# Substitutions in a nanobody designed against Pcc1

The target is the KEOPS complex subunit Pcc1 from Halobacteriales.

Target sequence: MSRPHAATLVFDYADSTAARLVAASVEQELDDIEGDRTHATLTRSEASIEVRVTADDLTALRAGMNTWFSLVEVAESVAEV

Starting nanobody (VHH), numbered sequentially along the chain: QVQLVETGGGLVQTGGSLRLSCKASGRSISRYNMGWFRQAPGKERDFVAKIRAFDGSTTYADSVKGRFTISRDNASNMVYLLMNNLKPEDTAVYYCAAVRGRLLDDPDDKTGYYWGQGTQVTVSS

Here is the predicted structure of the unmutated complex.
């Protein structure tokens, strides 16, 4: 489903091992947090992860972005990175 | 969850120097991209400088490049802005900012940012 509003959040880490651990934790949550109004995809490159959020409207986009900031923060805590 | 408090502002003569400090609490800033923004009366809050987590790379607004230096001390949870050769146009309220990631689509978008309350810098002629 194509959505007209999008943002790409990039999270950088000290090394690729840290990025890999966080990405693995986030991927477990991806399908569980998608809703009717938002969709997200995860990409990892070297020491970074990208989360691309798309949404039906700007309110949903902002909420989705804040949710992903929070989830990545939790994933980092769990991964101890 | 991150709280930021700026200090070090004040009145300074043209050509003078100031060093702003930003103390973070609530969380370690080691994974945060940190930055400084400023807002002159009647203007939007403008980017000044940022320093990335991990690789420590810095970016400066053209108007301050060569005069300002951002640095961080993760052990003390502090961020600094050394401002040299100050000019009247540098007069503004300076805000410390923290964000866990960065946005590629609009680098001026401030969604997800934590902000301090600001510190006034006034540069007199």
């Amino acid at each position: 489903m194509s959505r007209p509003h999008a943002a790409t959040l990039v999270f950088d880490y000290a090394d690729s091992t840290a990025a890999r651990l966080v990405a693995a934790s986030v991927e477990q949550e991806l399908d569980d947090i998608e809703g009717d109004r938002t969709h997200a995809t995860l990409t990892r490159s070297e020491a970074s992860i990208e989360v691309r959020v798309t949404a039906d409207d700007l309110t949903a986009l902002r909420a989705g972005m804040n949710t992903w900031f929070s989830l990545v923060e939790v994933a980092e805590s769990v991964a101890e990175v | 969850q991150v709280q930021l408090v700026e200090t070090g502002g004040g009145l300074v003569q043209t050509g003078g120097s100031l060093r702003l400090s930003c103390k973070a609490s609530g969380r370690s800033i080691s994974r945060y991209n940190m930055g400084w923004f400023r807002q002159a009366p009647g203007k939007e809050r403008d980017f000044v400088a940022k320093i990335r987590a991990f690789d420590g790379s810095t970016t400066y607004a053209d108007s301050v490049k060569g005069r300002f230096t951002i640095s961080r001390d993760n052990a003390s949870n502090m961020v600094y802005l050394l401002m040299n050769n100050l000019k009247p146009e540098d007069t503004a309220v300076y805000y410390c900012a923290a964000v866990r990631g960065r946005l590629l689509d609009d680098p001026d978008d401030k969604t997800g940012y934590y902000w301090g309350q600001g510190t006034q810098v006034t540069v007199s002629s």

All structures and outcomes are computed rather than measured, with each substitution judged by a model's score for the interface.

## Step 1: R52K

R52K, in the binder's CDR2, ranks about level with the starting design. Lysine keeps the positive charge of arginine while replacing its guanidinium group with an amine. Neither version can be placed reliably on the target, so there are no contacts to compare, and the starting sequence remains the working design.

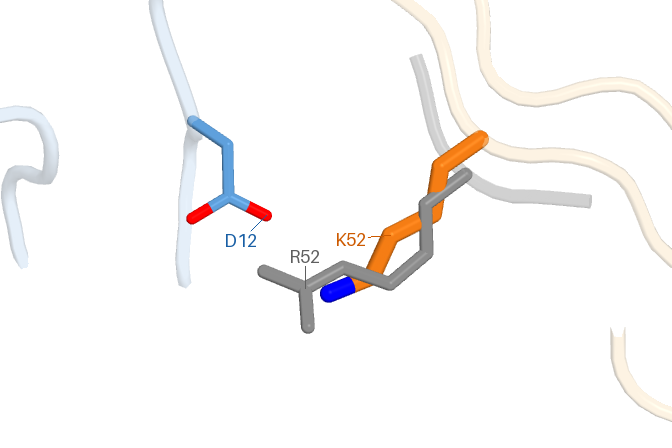
R52K is shown near target Asp12, with the old side chain in gray, the new one in orange and the target residue in blue. In every panel, a dashed line is a polar contact in that particular model; a bond that most other predictions lack is treated as absent in the text.

## Step 2: R31H

R31H, in CDR1, leaves the ranking essentially unchanged. His31 is modelled with a hydrogen bond to the backbone of target Val81, whereas the placement of Arg31 is uncertain. This bond to the very end of the target chain apparently adds little, and arginine stays.

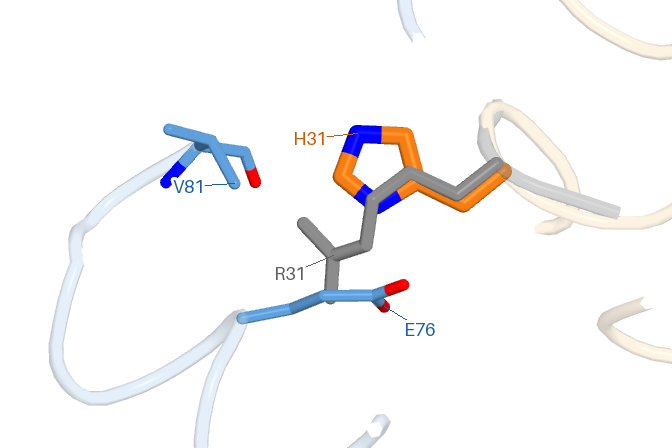
R31H is shown with target Glu76 and Val81.

## Step 3: R31Y

R31Y scores about the same as the working design. The aromatic ring of Tyr31 rests against the target loop residues Tyr13 and Val81, but this packing brings no evident advantage over arginine. The substitution is not kept.

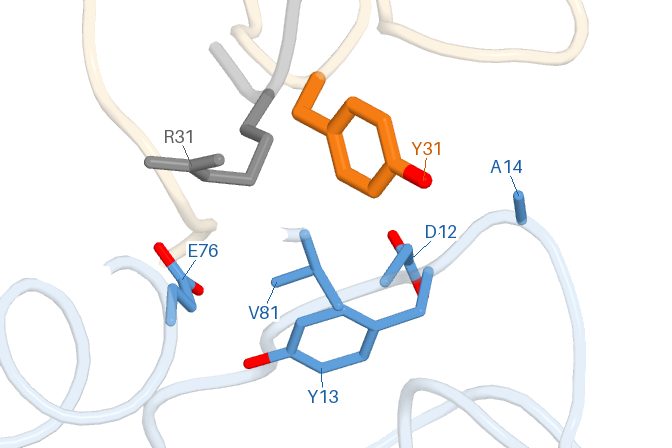
R31Y is shown with target Asp12, Tyr13, Ala14, Glu76 and Val81.

## Step 4: D105E

D105E, in CDR3, ranks higher and is carried forward. With Asp105 the binder has no dependable placement. Glu105 lies against Ala7 and Thr8 on a target strand and forms hydrogen bonds with the backbone and side chain of Thr8. The charge is unchanged, so the extra methylene group may help at this stage by bringing the carboxylate within reach of these polar partners.

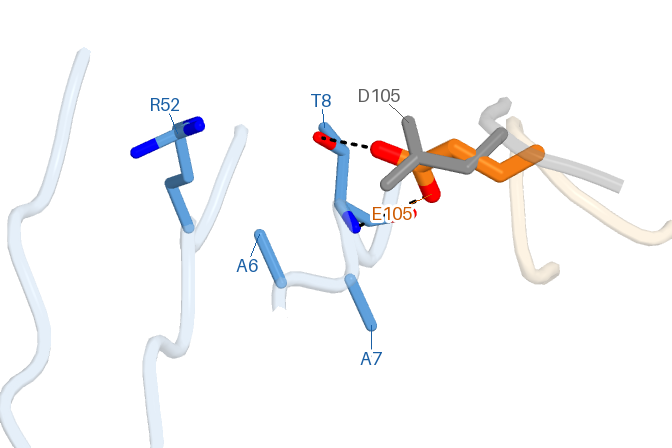
D105E is shown with Ala6, Ala7, Thr8 and Arg52 of the target.

## Step 5: E105M

E105M scores below the new working design. Methionine is similar to glutamate in length but lacks the carboxylate that can accept hydrogen bonds from target Thr8, and the modelled complex becomes uncertain again. Length alone therefore seems insufficient at this CDR3 position, and Glu105 is retained.

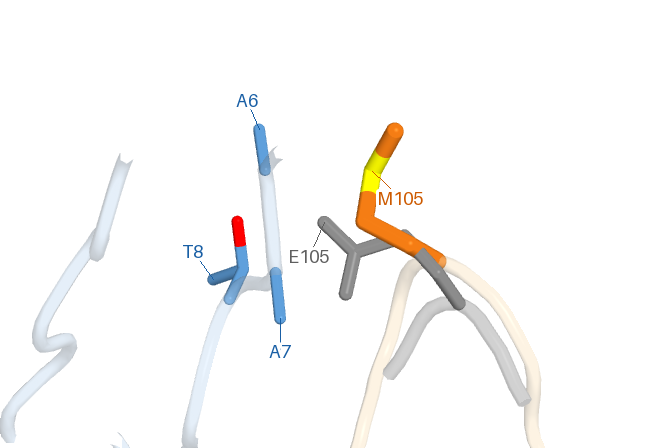
E105M is shown beside target Ala6, Ala7 and Thr8.

## Step 6: L104Y

L104Y is far inferior by the score. In CDR3, Leu104 makes a main-chain hydrogen bond with the backbone of target Thr8 and sits against Thr8 and Val10. With tyrosine, no reliable arrangement of the complex emerges. The larger, more rigid ring probably fits this strand surface poorly and may disturb the backbone pairing, so leucine stays.

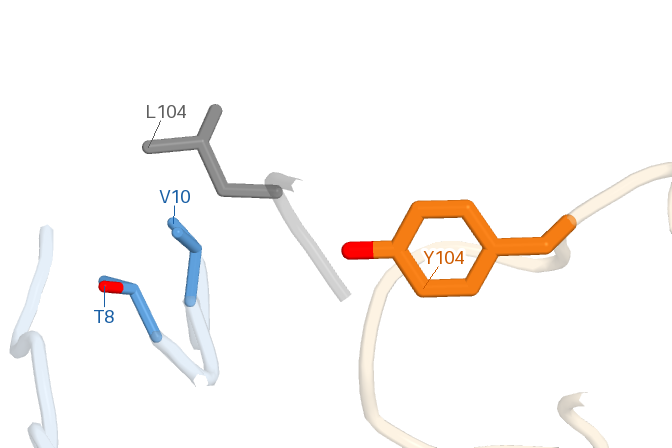
L104Y is shown with target Thr8 and Val10, the variant superimposed on the earlier design's pose.

## Step 7: G101F

G101F ranks far higher and joins D105E in the working design. Gly101, in CDR3, only grazes target Val10, Phe11 and Phe69. Phe101 instead nestles against Leu9 and Phe11 of the target strand and Phe69 of a target helix, plausibly covering a hydrophobic patch that glycine leaves exposed.

The surrounding contacts also shift. Binder Arg100 moves its packing from target Glu76 to Phe69, and binder Leu103 moves from target Ala7 to Leu9. Binder Arg31 now meets target Glu76, while binder Thr111 leaves target Phe69. The gain may thus reflect a better seating of the whole loop as well as burial of the ring.

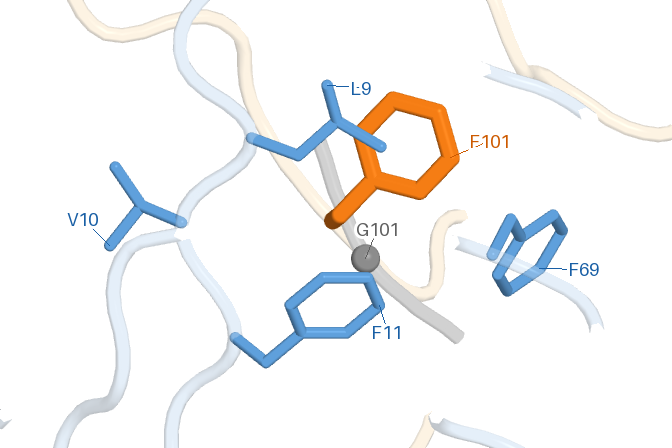
G101F is shown with target Leu9, Val10, Phe11 and Phe69.

## Step 8: Y113G

Y113G, late in CDR3, ranks lower and is discarded. Neither Tyr113 nor Gly113 has a persistent contact with the target, so the interface contacts do not explain the result. Exchanging an aromatic residue for flexible glycine could weaken the loop's internal support.

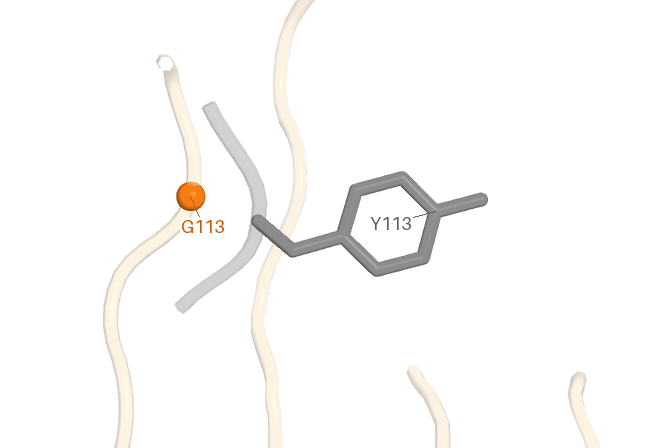
Y113G is shown with no target residue close enough to be drawn.

## Step 9: F101M

F101M scores far below the working design. Met101 touches the same target residues as phenylalanine, namely Leu9, Phe11 and Phe69. However, binder Arg52 loses its salt bridge to target Asp12, and binder Leu103 loses contact with target Leu9. A slender, flexible chain can apparently reach this patch without filling it as a broad ring does. Phe101 remains in place.

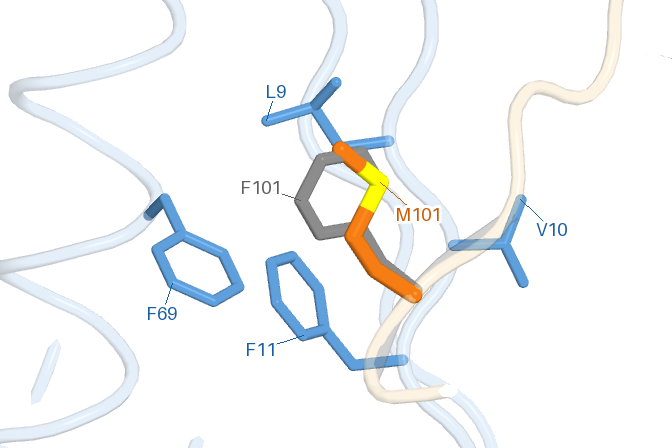
F101M is shown among target Leu9, Val10, Phe11 and Phe69.

## Step 10: F101L

With F101L, the design ranks far lower. The packing of Phe101 against target Leu9, Phe11 and Phe69 gives way to a complex too uncertain to interpret. Taken with methionine, leucine suggests that hydrophobicity is not enough here, and that the size and flat shape of phenylalanine suit the neighbouring target rings. The working design keeps Phe101.

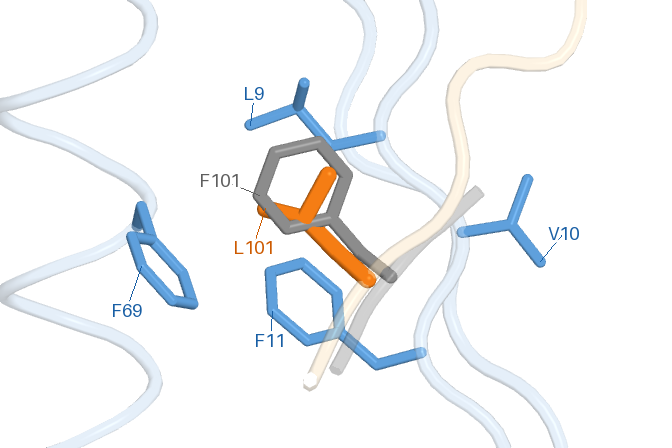
F101L is shown with target Leu9, Val10, Phe11 and Phe69.

## Step 11: F54Y

F54Y, in CDR2, is inferior by the score and is not adopted. Phe54 lies across target Asp12, Tyr13 and Ala14, where the strand runs into a loop. Tyr54 keeps the contacts with Tyr13 and Ala14 but loses Asp12, and binder Arg100 no longer forms its hydrogen bond to the Asp12 backbone. The added hydroxyl may displace the ring enough to unsettle this region.

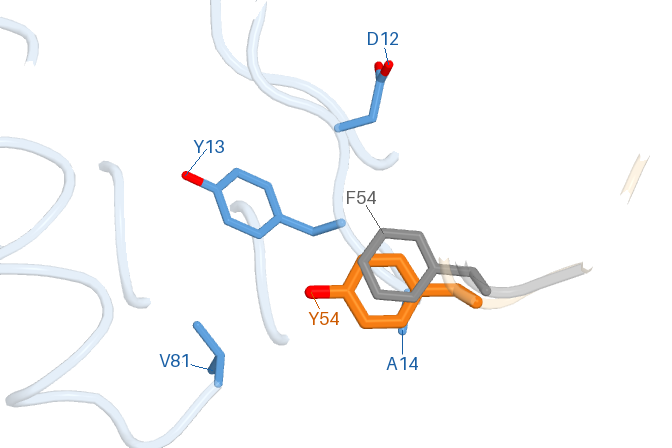
F54Y is shown with target Asp12, Tyr13, Ala14 and Val81.

## Step 12: R27E

R27E, a charge reversal in CDR1, scores below the working design. Arg27 rests against Glu73 on the target helix and forms a salt bridge with it, whereas Glu27 makes no lasting contact. The hydrogen bond from binder Arg100 to the backbone of target Asp12 also disappears. A helix face carrying Glu73 and Glu76 would be expected to attract arginine and repel glutamate, and Arg27 is kept.

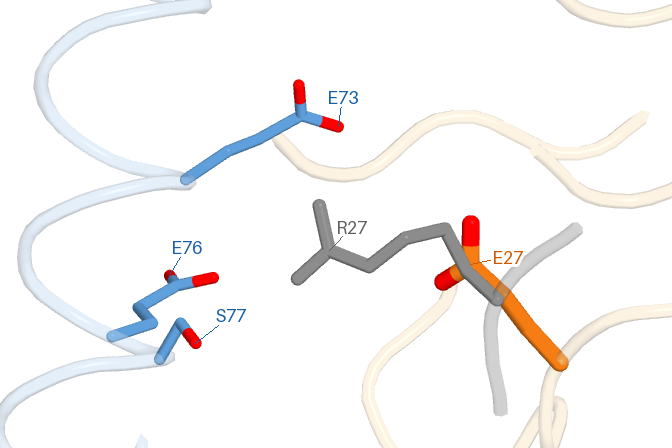
R27E is shown with target Glu73, Glu76 and Ser77.

## Step 13: G112H

G112H is far superior by the score, and the working design becomes G101F + D105E + G112H. Neither glycine nor histidine at this CDR3 position engages the target consistently, and the only contact change is that binder Leu104 no longer touches target Val10. The contacts therefore leave the gain unexplained. Histidine allows fewer backbone conformations than glycine and might steady the loop, although this is conjecture.

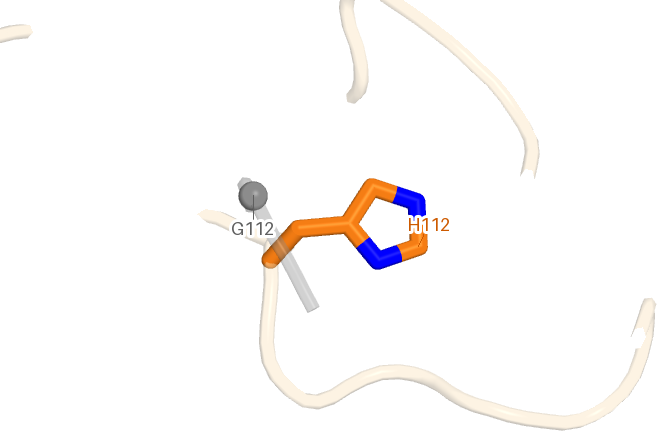
G112H is shown without target residues, none being near enough to draw.

## Step 14: Y113G

Y113G, now made next to His112, ranks far lower than the working design. Position 113 again has no stable target contact with either residue. Elsewhere, binder Leu104 regains target Val10, while binder Arg31 loses its packing against target Glu76. The penalty in both backgrounds suggests an indirect role for Tyr113, perhaps in holding the shape of CDR3, and the tyrosine is retained.

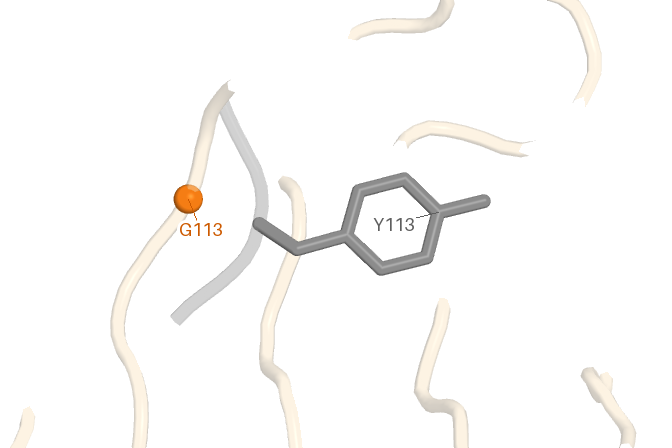
Y113G is shown with no target residue near enough to appear.

## Step 15: E105D

E105D, which restores the starting residue, scores about level with the working design. Asp105 only brushes target Ala6, Ala7 and Thr8, without the hydrogen bonds that glutamate makes to Thr8. This qualifies the lesson of step 4: the longer side chain helps a poorly anchored binder but seems dispensable once Phe101 and His112 are present. As the reversion offers no gain, Glu105 stays.

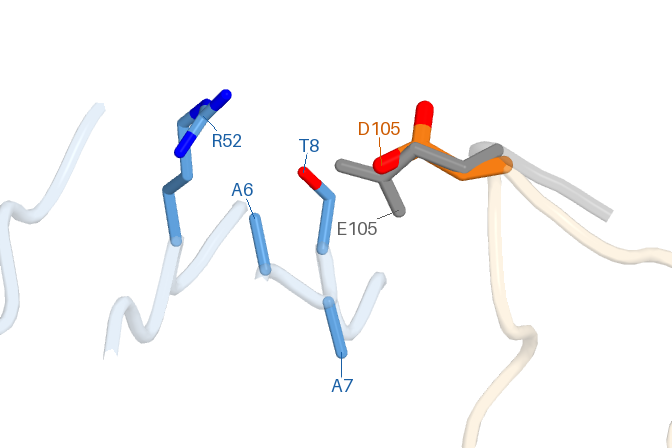
E105D is shown with Ala6, Ala7, Thr8 and Arg52 of the target.

## Step 16: K110F

K110F, in CDR3, ranks lower and is set aside. Neither Lys110 nor Phe110 maintains contact with the target, so the contacts offer no explanation. One possibility is that replacing a charged side chain with a hydrophobic ring, with no target surface to bury it against, alters the loop's preferred conformation.

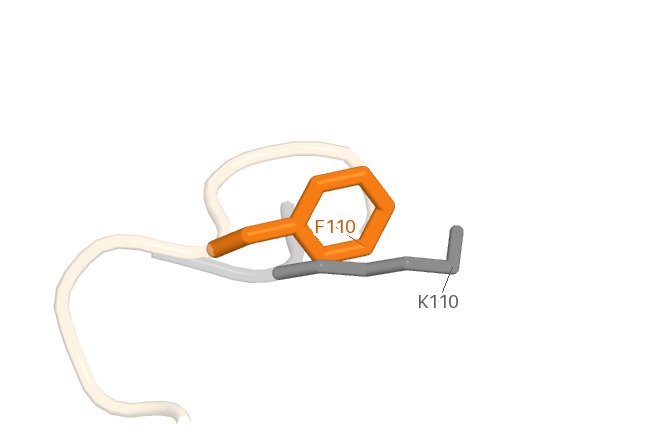
K110F is shown with no target residue close enough for inclusion.

## Step 17: L104I

L104I is neither superior nor inferior by the score. Ile104 preserves leucine's backbone hydrogen bond and packing with target Thr8, and adds contact with target Val10. Together with L104Y, this suggests that the position accepts a medium-sized aliphatic side chain that leaves the backbone pairing intact. The added contact brings no clear benefit, and Leu104 is kept.

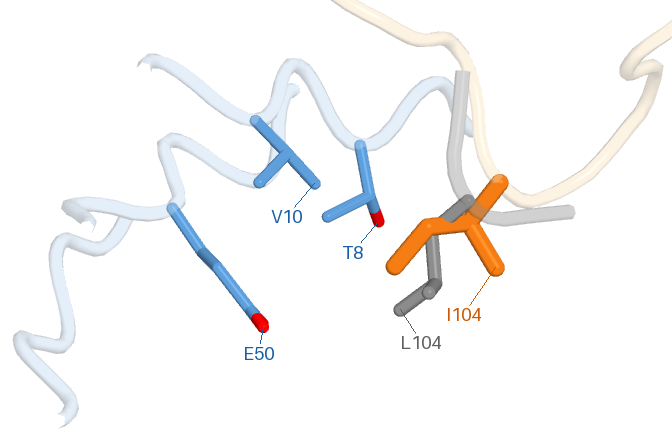
L104I is shown with target Thr8, Val10 and Glu50.

## G101F + D105E + G112H

The best design overall carries G101F + D105E + G112H, all in CDR3. It ranks far higher than the starting nanobody, and its interface is predicted with confidence.

Final sequence: QVQLVETGGGLVQTGGSLRLSCKASGRSISRYNMGWFRQAPGKERDFVAKIRAFDGSTTYADSVKGRFTISRDNASNMVYLLMNNLKPEDTAVYYCAAVRFRLLEDPDDKTHYYWGQGTQVTVSS

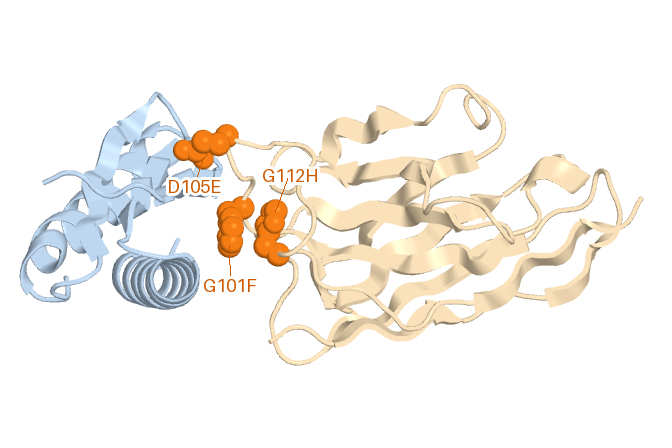
The whole final complex is shown with the target in pale blue, the binder in pale orange and the side chains introduced by G101F + D105E + G112H as orange spheres.

## What the predictions favor against Pcc1

The predictions favor a CDR3 that runs along the target strand from Ala7 to Asp12. Binder Arg102 and Leu104 pair through their backbones with target Val10 and Thr8, respectively, while binder Leu103 lies against target Leu9. The clearest side-chain preference is for phenylalanine at binder position 101, facing target Leu9, Phe11 and Phe69; glycine, methionine and leucine all score far below it. Binder position 104 takes leucine or isoleucine, but tyrosine is strongly disfavored. Position 105 suits an acidic residue better than methionine, with glutamate outranking aspartate only in the starting background.

Around this core, the modelled interface matches the target's acidic residues with arginines. Binder Arg27 pairs with target Glu73, binder Arg31 and Arg100 with target Glu76, and binder Arg52 with target Asp12. Of these, only Arg27 is tested in a well-placed complex, where reversing its charge lowers the ranking. Next to target Tyr13 and Ala14, binder position 54 is better served by phenylalanine than by tyrosine.

Predicted binding also depends on CDR3 residues that have no steady partner on the target. The predictions favor histidine over glycine at binder position 112, and they argue against replacing Tyr113 with glycine or Lys110 with phenylalanine.